Redesigning a minibinder for a Pseudomonas single-stranded binding protein

The target is a single-stranded binding protein from the Pseudomonas syringae group, or possibly one domain of it. Its binding site combines a largely hydrophobic helical surface with neighbouring strands and loops.

Target sequence: MSLTKDQFIAGIAEAIDAPKNTTGKALDQLGQIVADQLGNGAEITLPGIGKLKVAERPARTGRHPSTGAAIEIAAKKVIKFVPAKRLNDAINNGAPQKKDFEVR

The starting binder, with 86 residues and three helices: SNSEEEEEEEILKLIIMAILYEIAIDQIVSNMPAGILKAVKKDFKKYMKDKRKDLKKKGYPKALKIAEKFQKAIEKILDELIKKAQ

The binder's first helix lies across target Ala26, Leu30 and Ile33 and reaches Ile49. Its second helix covers the target's Pro47–Gly48 loop, and its third meets target Ile16 and Asp17. All structures and binding effects here, however plausible, are computed predictions and not measurements. Each candidate makes its replacements in the binder, starting from the best design so far, and is compared with that design.

1. What does Val40Asp/Lys65His do? Result: the candidate is far less likely to bind, by the model, and is set aside. Val40, in the second helix, rests on target Gly48, while Lys65, in the third, forms a salt bridge with target Asp17. The variant cannot be placed reliably. Burying a carboxylate or giving up the charge pair could each be responsible.

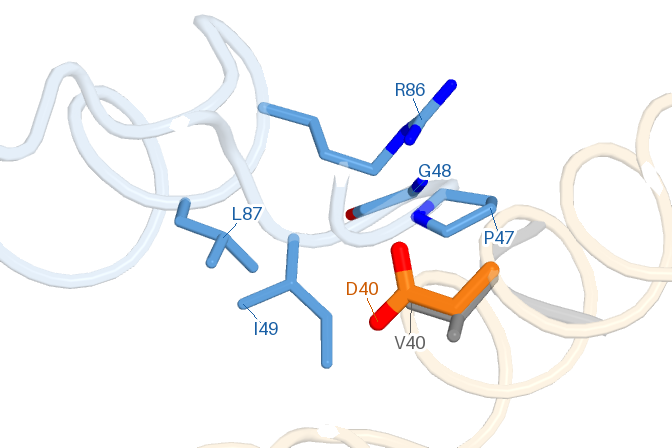
Val40Asp laid onto the earlier design's pose, with the old side chain gray, the new one orange and target residues, including Gly48 and Arg86, blue. Only one of the repeated predictions is pictured each time, with dashes for its possible hydrogen bonds; only those that persist from model to model count as bonds in the text.

2. How does Ile16Ala/Glu22Val fare in the first helix? Result: it ranks higher and becomes the best design so far. Binder Ala16 keeps target Ile33 but lets go of Ala26 and Leu30. Val22 settles against target Phe8 and Ile12, which the glutamate only grazed. A nonpolar side chain plausibly suits that greasy patch, and alanine may ease crowding, but their contributions cannot be separated.

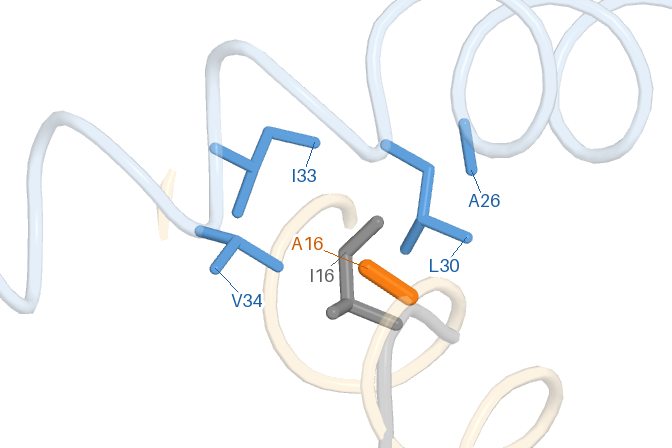
Ile16Ala beside target Ala26, Leu30 and Ile33.

3. What follows from Ala24Asn/Leu81Val? Result: the pair is predicted to be severely damaging and is dropped. Binder Ala24 sits against target Ile49, whereas Leu81, in the third helix, has no lasting target contact. No dependable complex emerges. A larger, polar amide may fit poorly against isoleucine, though Val81 could also disturb the binder's fold.

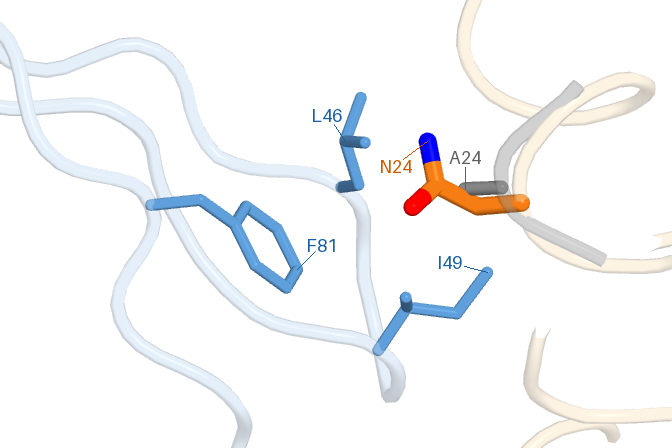
Ala24Asn near target Leu46, Ile49 and Phe81.

4. What happens when Tyr21Met/Tyr47Leu replaces two aromatic rings? Result: the change is predicted to be tolerated, ranking about level, and is not adopted. Met21 still meets target Leu46 and Pro47 but loses Ile49 and the hydrogen bond to Pro47's backbone. Leu47 keeps target Pro47 and releases Thr45. Nonpolar coverage seems sufficient here, perhaps helped by binder Val40 now reaching target Ile49.

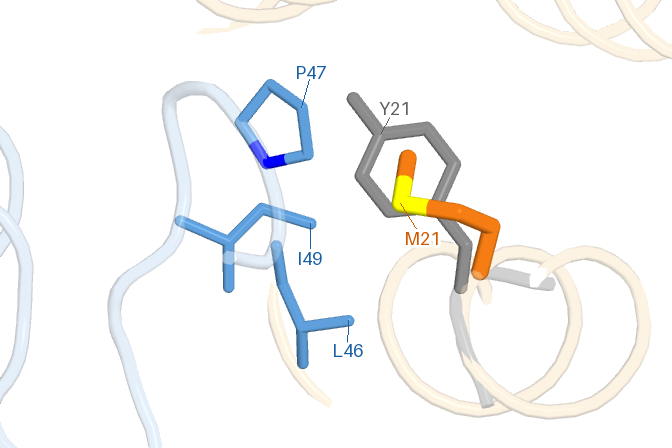
Tyr21Met alongside target Leu46, Pro47 and Ile49.

5. How does the first helix take Ala16Val/Val29Phe? Result: the candidate ranks far lower and is discarded. Beforehand, Ala16 touches target Ile33, and Val29 lies against target Ile49 and Leu87. Both replacements add bulk, so crowding is a reasonable guess, but there is no trustworthy bound arrangement to check it against.

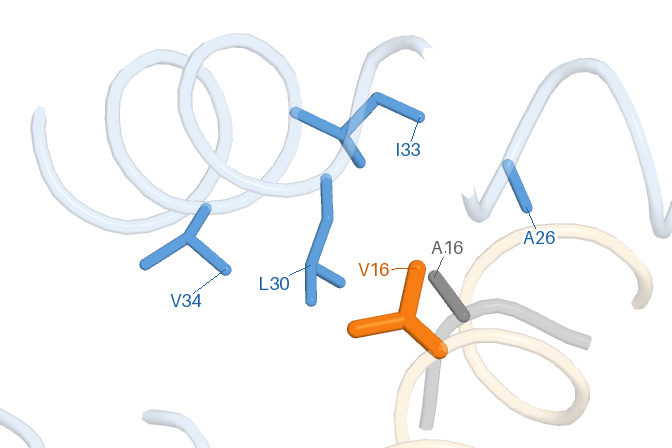
Ala16Val with target Ala26, Leu30 and Ile33.

6. What is the effect of Ile28Leu/Ile66Phe? Result: the modelled interaction gets stronger, and both replacements are carried forward. Leu28 only brushes target Ile49, while Phe66, in the third helix, trades target Ile16 for Ala18. Binder Ala18 and Val22 pick up target Ile16 and Ala15, respectively. The ring may help reseat the binder around this nonpolar patch, although neither replacement is tested alone.

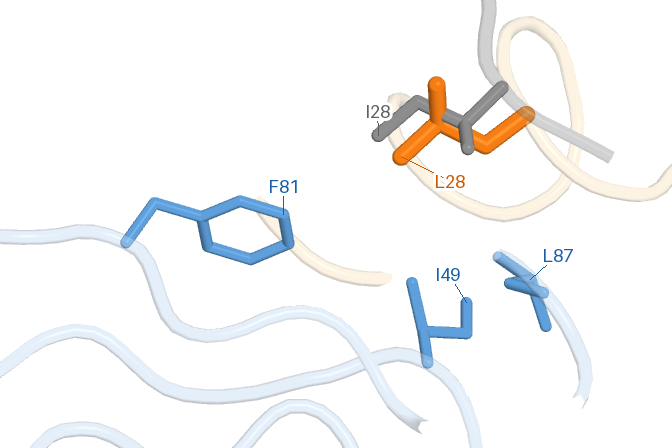
Ile28Leu near target Ile49, Phe81 and Leu87.

7. Where does Met32Leu/Ala73Phe lead? Result: it is predicted to weaken binding greatly and is not kept. Binder Met32, in a loop, reaches target Ala90, whereas leucine merely skims target Leu87. Phe73, in the third helix, leans on target Ala15, and binder Val22 loses that same partner. The ring may displace useful packing, or the loop may need methionine's reach.

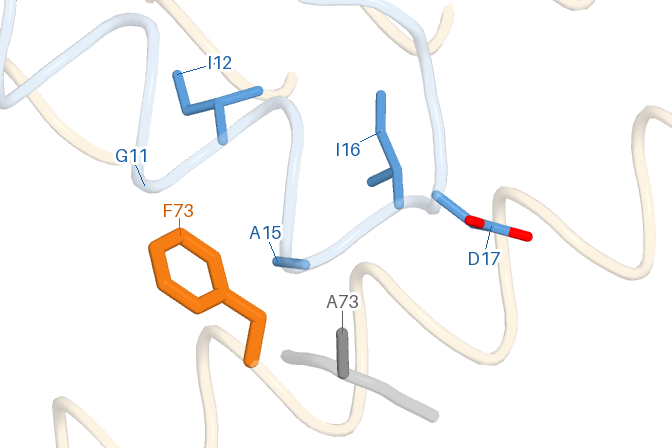
Ala73Phe beside target Ala15, Ile16 and Asp17.

8. What about Ile15Leu/Ile36Gly? Result: this candidate ranks lower, so both isoleucines stay. Binder Ile15 spans target Thr22 and Ala26, but leucine holds only Ala26. Gly36 gives up most of the contact with target Arg86. Thinner packing may explain the decline, as may glycine's tendency to loosen a helix.

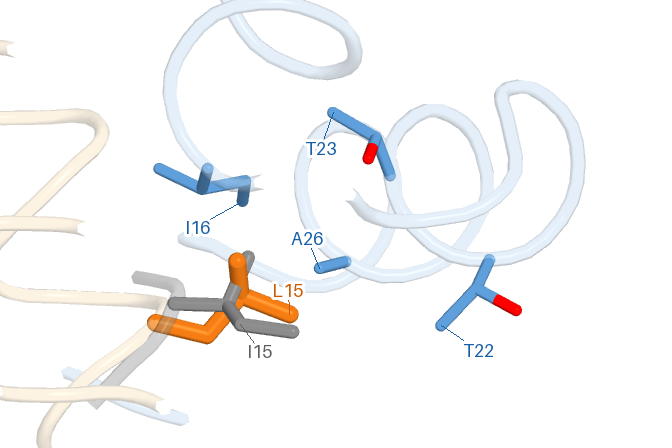
Ile15Leu facing target Thr22, Thr23 and Ala26.

9. How does Val40Tyr/Phe70Val compare? Result: the modelled interaction gets much weaker, and the pair is left behind. Tyr40 hydrogen bonds to the backbone of target Gly48 and adds contacts with Ile49 and Arg86. Meanwhile Val70 loses the phenylalanine's hold on target Ile16, and binder Val22 also leaves that patch. Uncovering it may outweigh the new bond, or tyrosine may simply be too large.

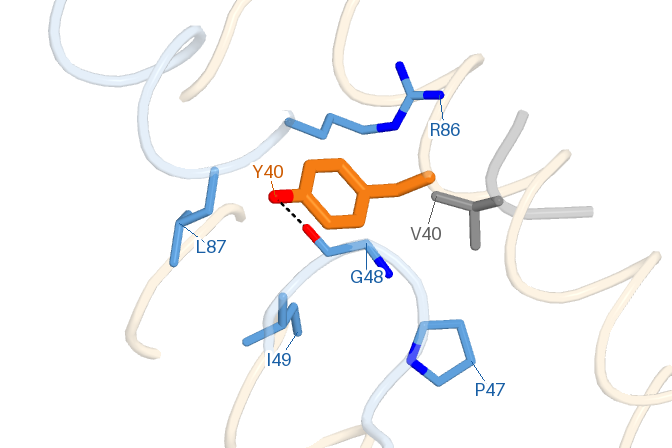
Val40Tyr among target Gly48, Ile49 and Arg86.

10. What comes of Val22Gln/Val40Ile? Result: the design is less likely to bind, by the model, and both valines remain. Gln22 shifts from target Ala15 and Ile16 to Phe8 and Ile12, while Ile40 keeps target Gly48 and adds Ile49. A polar amide among hydrophobic groups is a plausible cost, consistent with the gain when binder Glu22 was replaced.

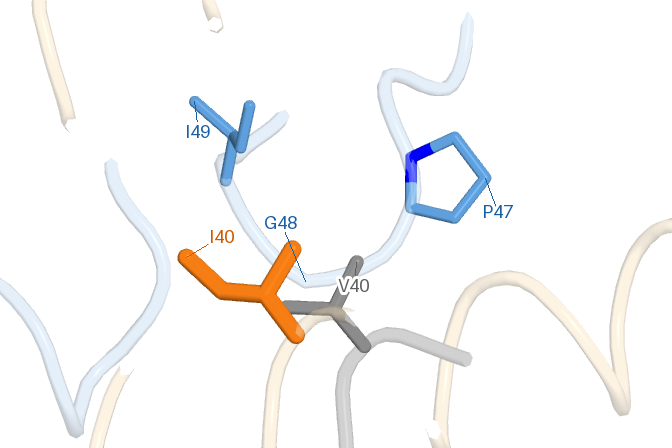
Val40Ile next to target Pro47, Gly48 and Ile49.

11. What does Ile36Val/Ala73Lys change? Result: it is predicted to be advantageous and becomes the best design so far. Where Ala73 hardly reached the target, Lys73 forms a salt bridge with target Glu14, hydrogen bonds to its backbone and lies along Ala15 and Asp17. Val36 loosens the contact with target Arg86. Lysine's reach and charge look the likelier cause, though the two replacements arrive together.

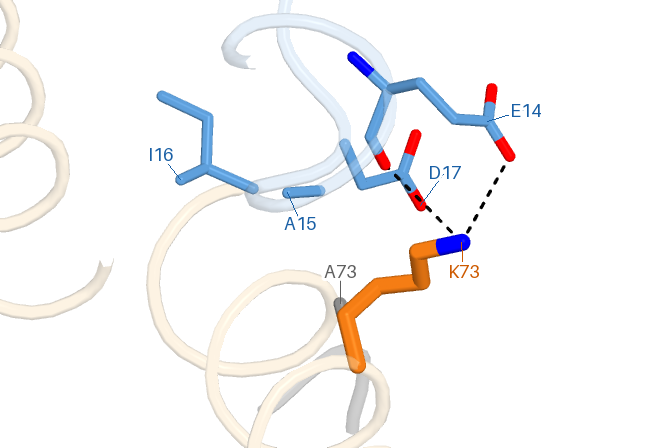
Ala73Lys with target Glu14, Ala15 and Asp17.

12. How does Ile15Lys/Tyr21Leu perform? Result: it ranks much lower and goes no further. Lys15 abandons the isoleucine's contacts with target Ala18, Thr22 and Ala26. Leu21 retains target Leu46 and Pro47 but loses Ile49 and the backbone hydrogen bond. Similar losses were tolerated with Met21, which casts suspicion on the charge at binder position 15.

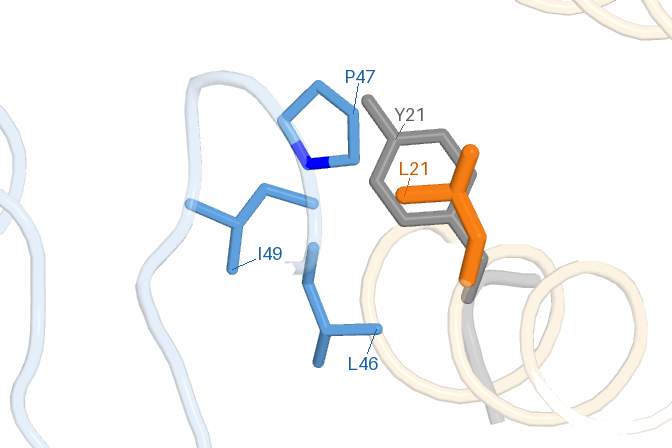
Tyr21Leu beside target Leu46, Pro47 and Ile49.

13. What happens with Ile25Leu/Leu28Tyr, late in the first helix? Result: predicted binding weakens sharply, and neither is retained. Binder position 25 stays at the fringe of target Ile49, and Tyr28 meets target Ile49 and Phe81 just as leucine does. These local contacts do not explain the drop, though lost packing elsewhere, including binder Val29 on target Leu87, suggests a shifted helix.

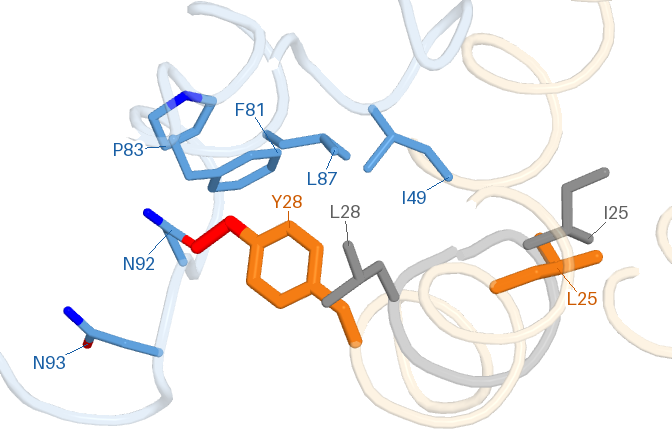
Leu28Tyr and Ile25Leu near target Ile49, Phe81 and Leu87.

14. Where does Ala16Ile/Lys73Arg land? Result: far lower in the ranking, leaving the best design so far unchanged. The restored isoleucine adds target Leu30, but binder Leu12 loses target Lys25 and Ala26, and binder Ile15 loses target Thr22. Arg73 keeps the backbone hydrogen bond to target Glu14 without the salt bridge. Positive charge alone apparently does not ensure that pairing.

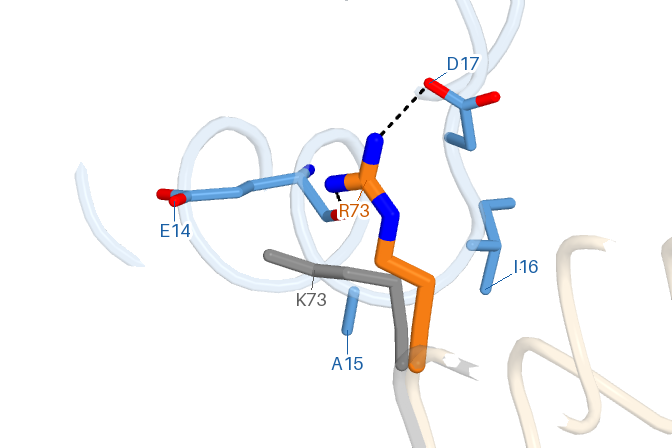
Lys73Arg facing target Glu14, Ala15 and Asp17.

15. What is the outcome of Met17Phe/Lys69Met? Result: the pair is predicted to weaken binding and is passed over. Binder position 17 moves from target Ile44 to Leu46 and Pro47. Met69 still touches target Asp17 but offers it no complementary charge. Either the lost attraction or the rigid ring could be the cost.

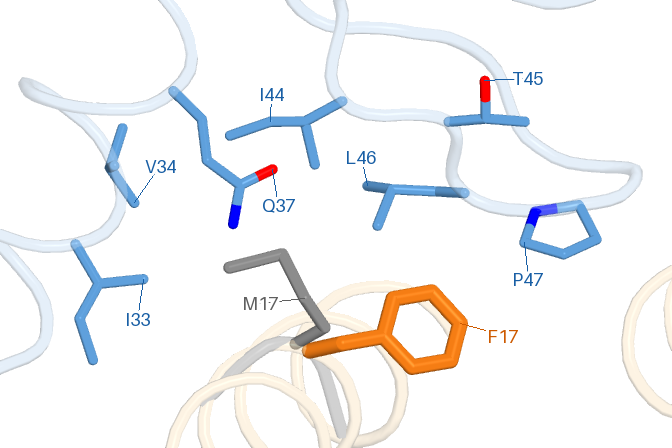
Met17Phe alongside target Ile44, Leu46 and Pro47.

16. How does Ala16Ile/Phe66Val turn out? Result: by the model, it is much less likely to bind, so it is dropped. Isoleucine again gains target Leu30 while binder Leu12 and Ile15 shed contacts. Val66 loses the ring's light touch on the target's Ile16–Ala18 stretch. The repeated pattern suggests that bulk at binder position 16 props the first helix away.

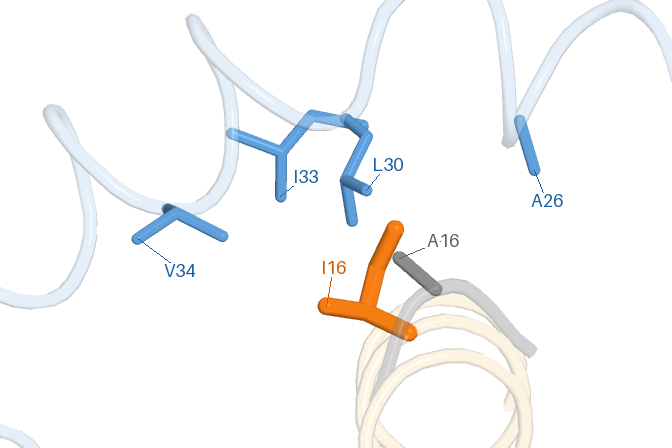
Ala16Ile against target Ala26, Leu30 and Ile33.

17. What does Tyr21Trp/Lys73His bring? Result: the modelled interaction gets far weaker, and the candidate is set aside. Trp21 covers target Leu46 and Pro47 without the tyrosine's hydrogen bond or its contact with Ile49. His73 bonds to the backbones of target Glu14 and Ala15 but makes no salt bridge. Shorter and usually neutral, histidine may be a poor stand-in for lysine.

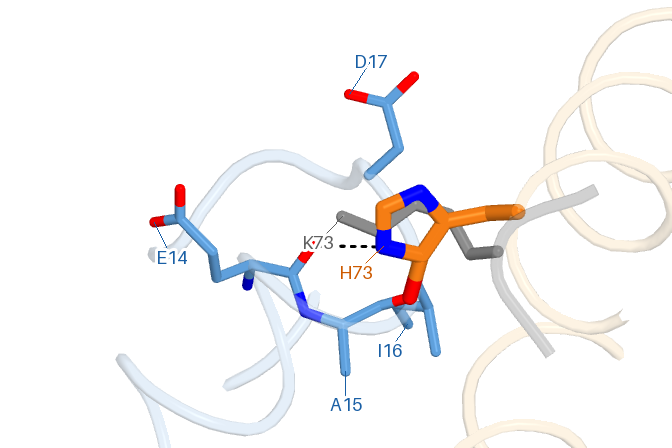
Lys73His near target Glu14, Ala15 and Ile16.

18. How does Lys13Tyr/Tyr21Trp rank? Result: it is predicted to be highly damaging and is not adopted. Tyr13 rests on target Ile33 and Gln37, which lysine only skirted. Here Trp21 keeps all the tyrosine's partners, hydrogen bond included, while binder Leu28 loses target Ile49. The contacts offer little explanation for so large a fall.

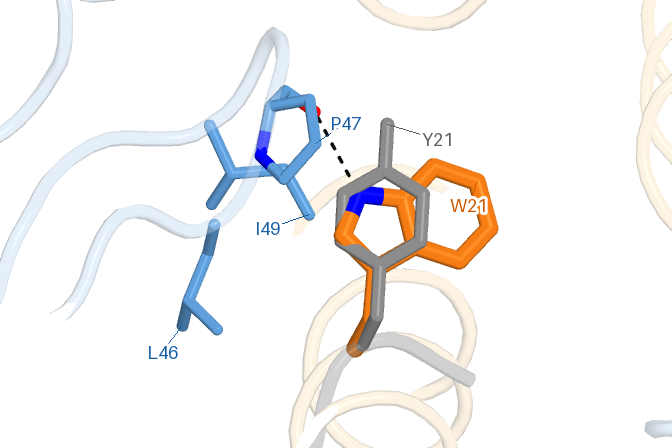
Tyr21Trp with target Leu46, Pro47 and Ile49.

19. What follows from Ala16Ile/Lys73Asn? Result: it ranks far lower and is not carried forward. Asn73 hydrogen bonds to the backbones of target Glu14 and Ala15 but lacks lysine's salt bridge and packing. The isoleucine adds target Ala26 and Leu30, while binder Leu12 and Ile15 again lose contacts. Both changes may contribute.

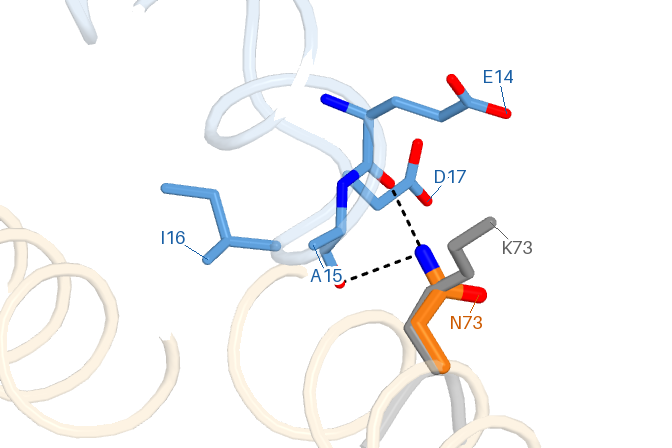
Lys73Asn beside target Glu14, Ala15 and Asp17.

The best design overall is candidate 11, which carries Ile16Ala/Glu22Val/Ile28Leu/Ile36Val/Ile66Phe/Ala73Lys. It ranks far above the start, and its interface is predicted with confidence.

Final sequence: SNSEEEEEEEILKLIAMAILYVIAIDQLVSNMPAGVLKAVKKDFKKYMKDKRKDLKKKGYPKALKFAEKFQKKIEKILDELIKKAQ

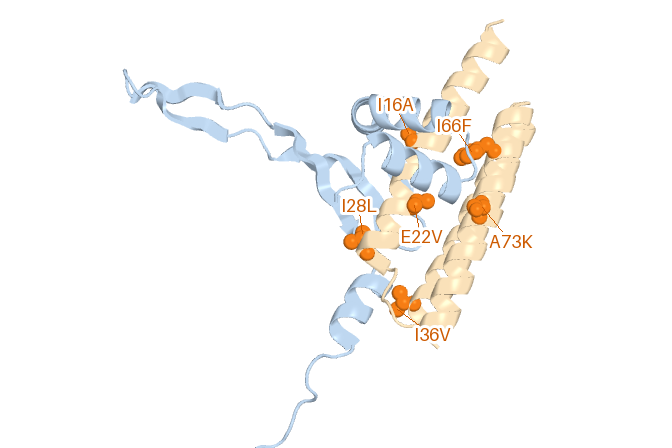
The whole final complex, with the target pale blue, the binder pale orange and side chains that differ from the start as orange spheres.

The predictions favor a hydrophobic first helix with carefully sized side chains. Binder Leu12, Ile15, Ile19 and Leu20 cover the target's helical face, with a small alanine at position 16 and a nonpolar valine at 22. Binder Tyr21, Ala24, Leu28 and Val29 gather around target Ile49, while binder Val40, Phe44 and Tyr47 cover the target's Pro47–Gly48 loop. Methionine at binder position 21 is tolerated alongside leucine at 47. On the third helix, the predictions favor phenylalanines at 66 and 70, lysine at 69 near target Asp17, and lysine at 73 to pair with target Glu14.

Because replacements come in pairs, the warnings are inferences. The predictions disfavor extra bulk at binder position 16, polar or charged groups at 15, 22, 24 and 40, tryptophan at 21, aromatic rings at 28, 29 and 40, and substitutes for Lys73 that lose its salt bridge. They also favor preserving the whole interface over enriching one spot, since several candidates gain a local contact, lose packing elsewhere and rank lower.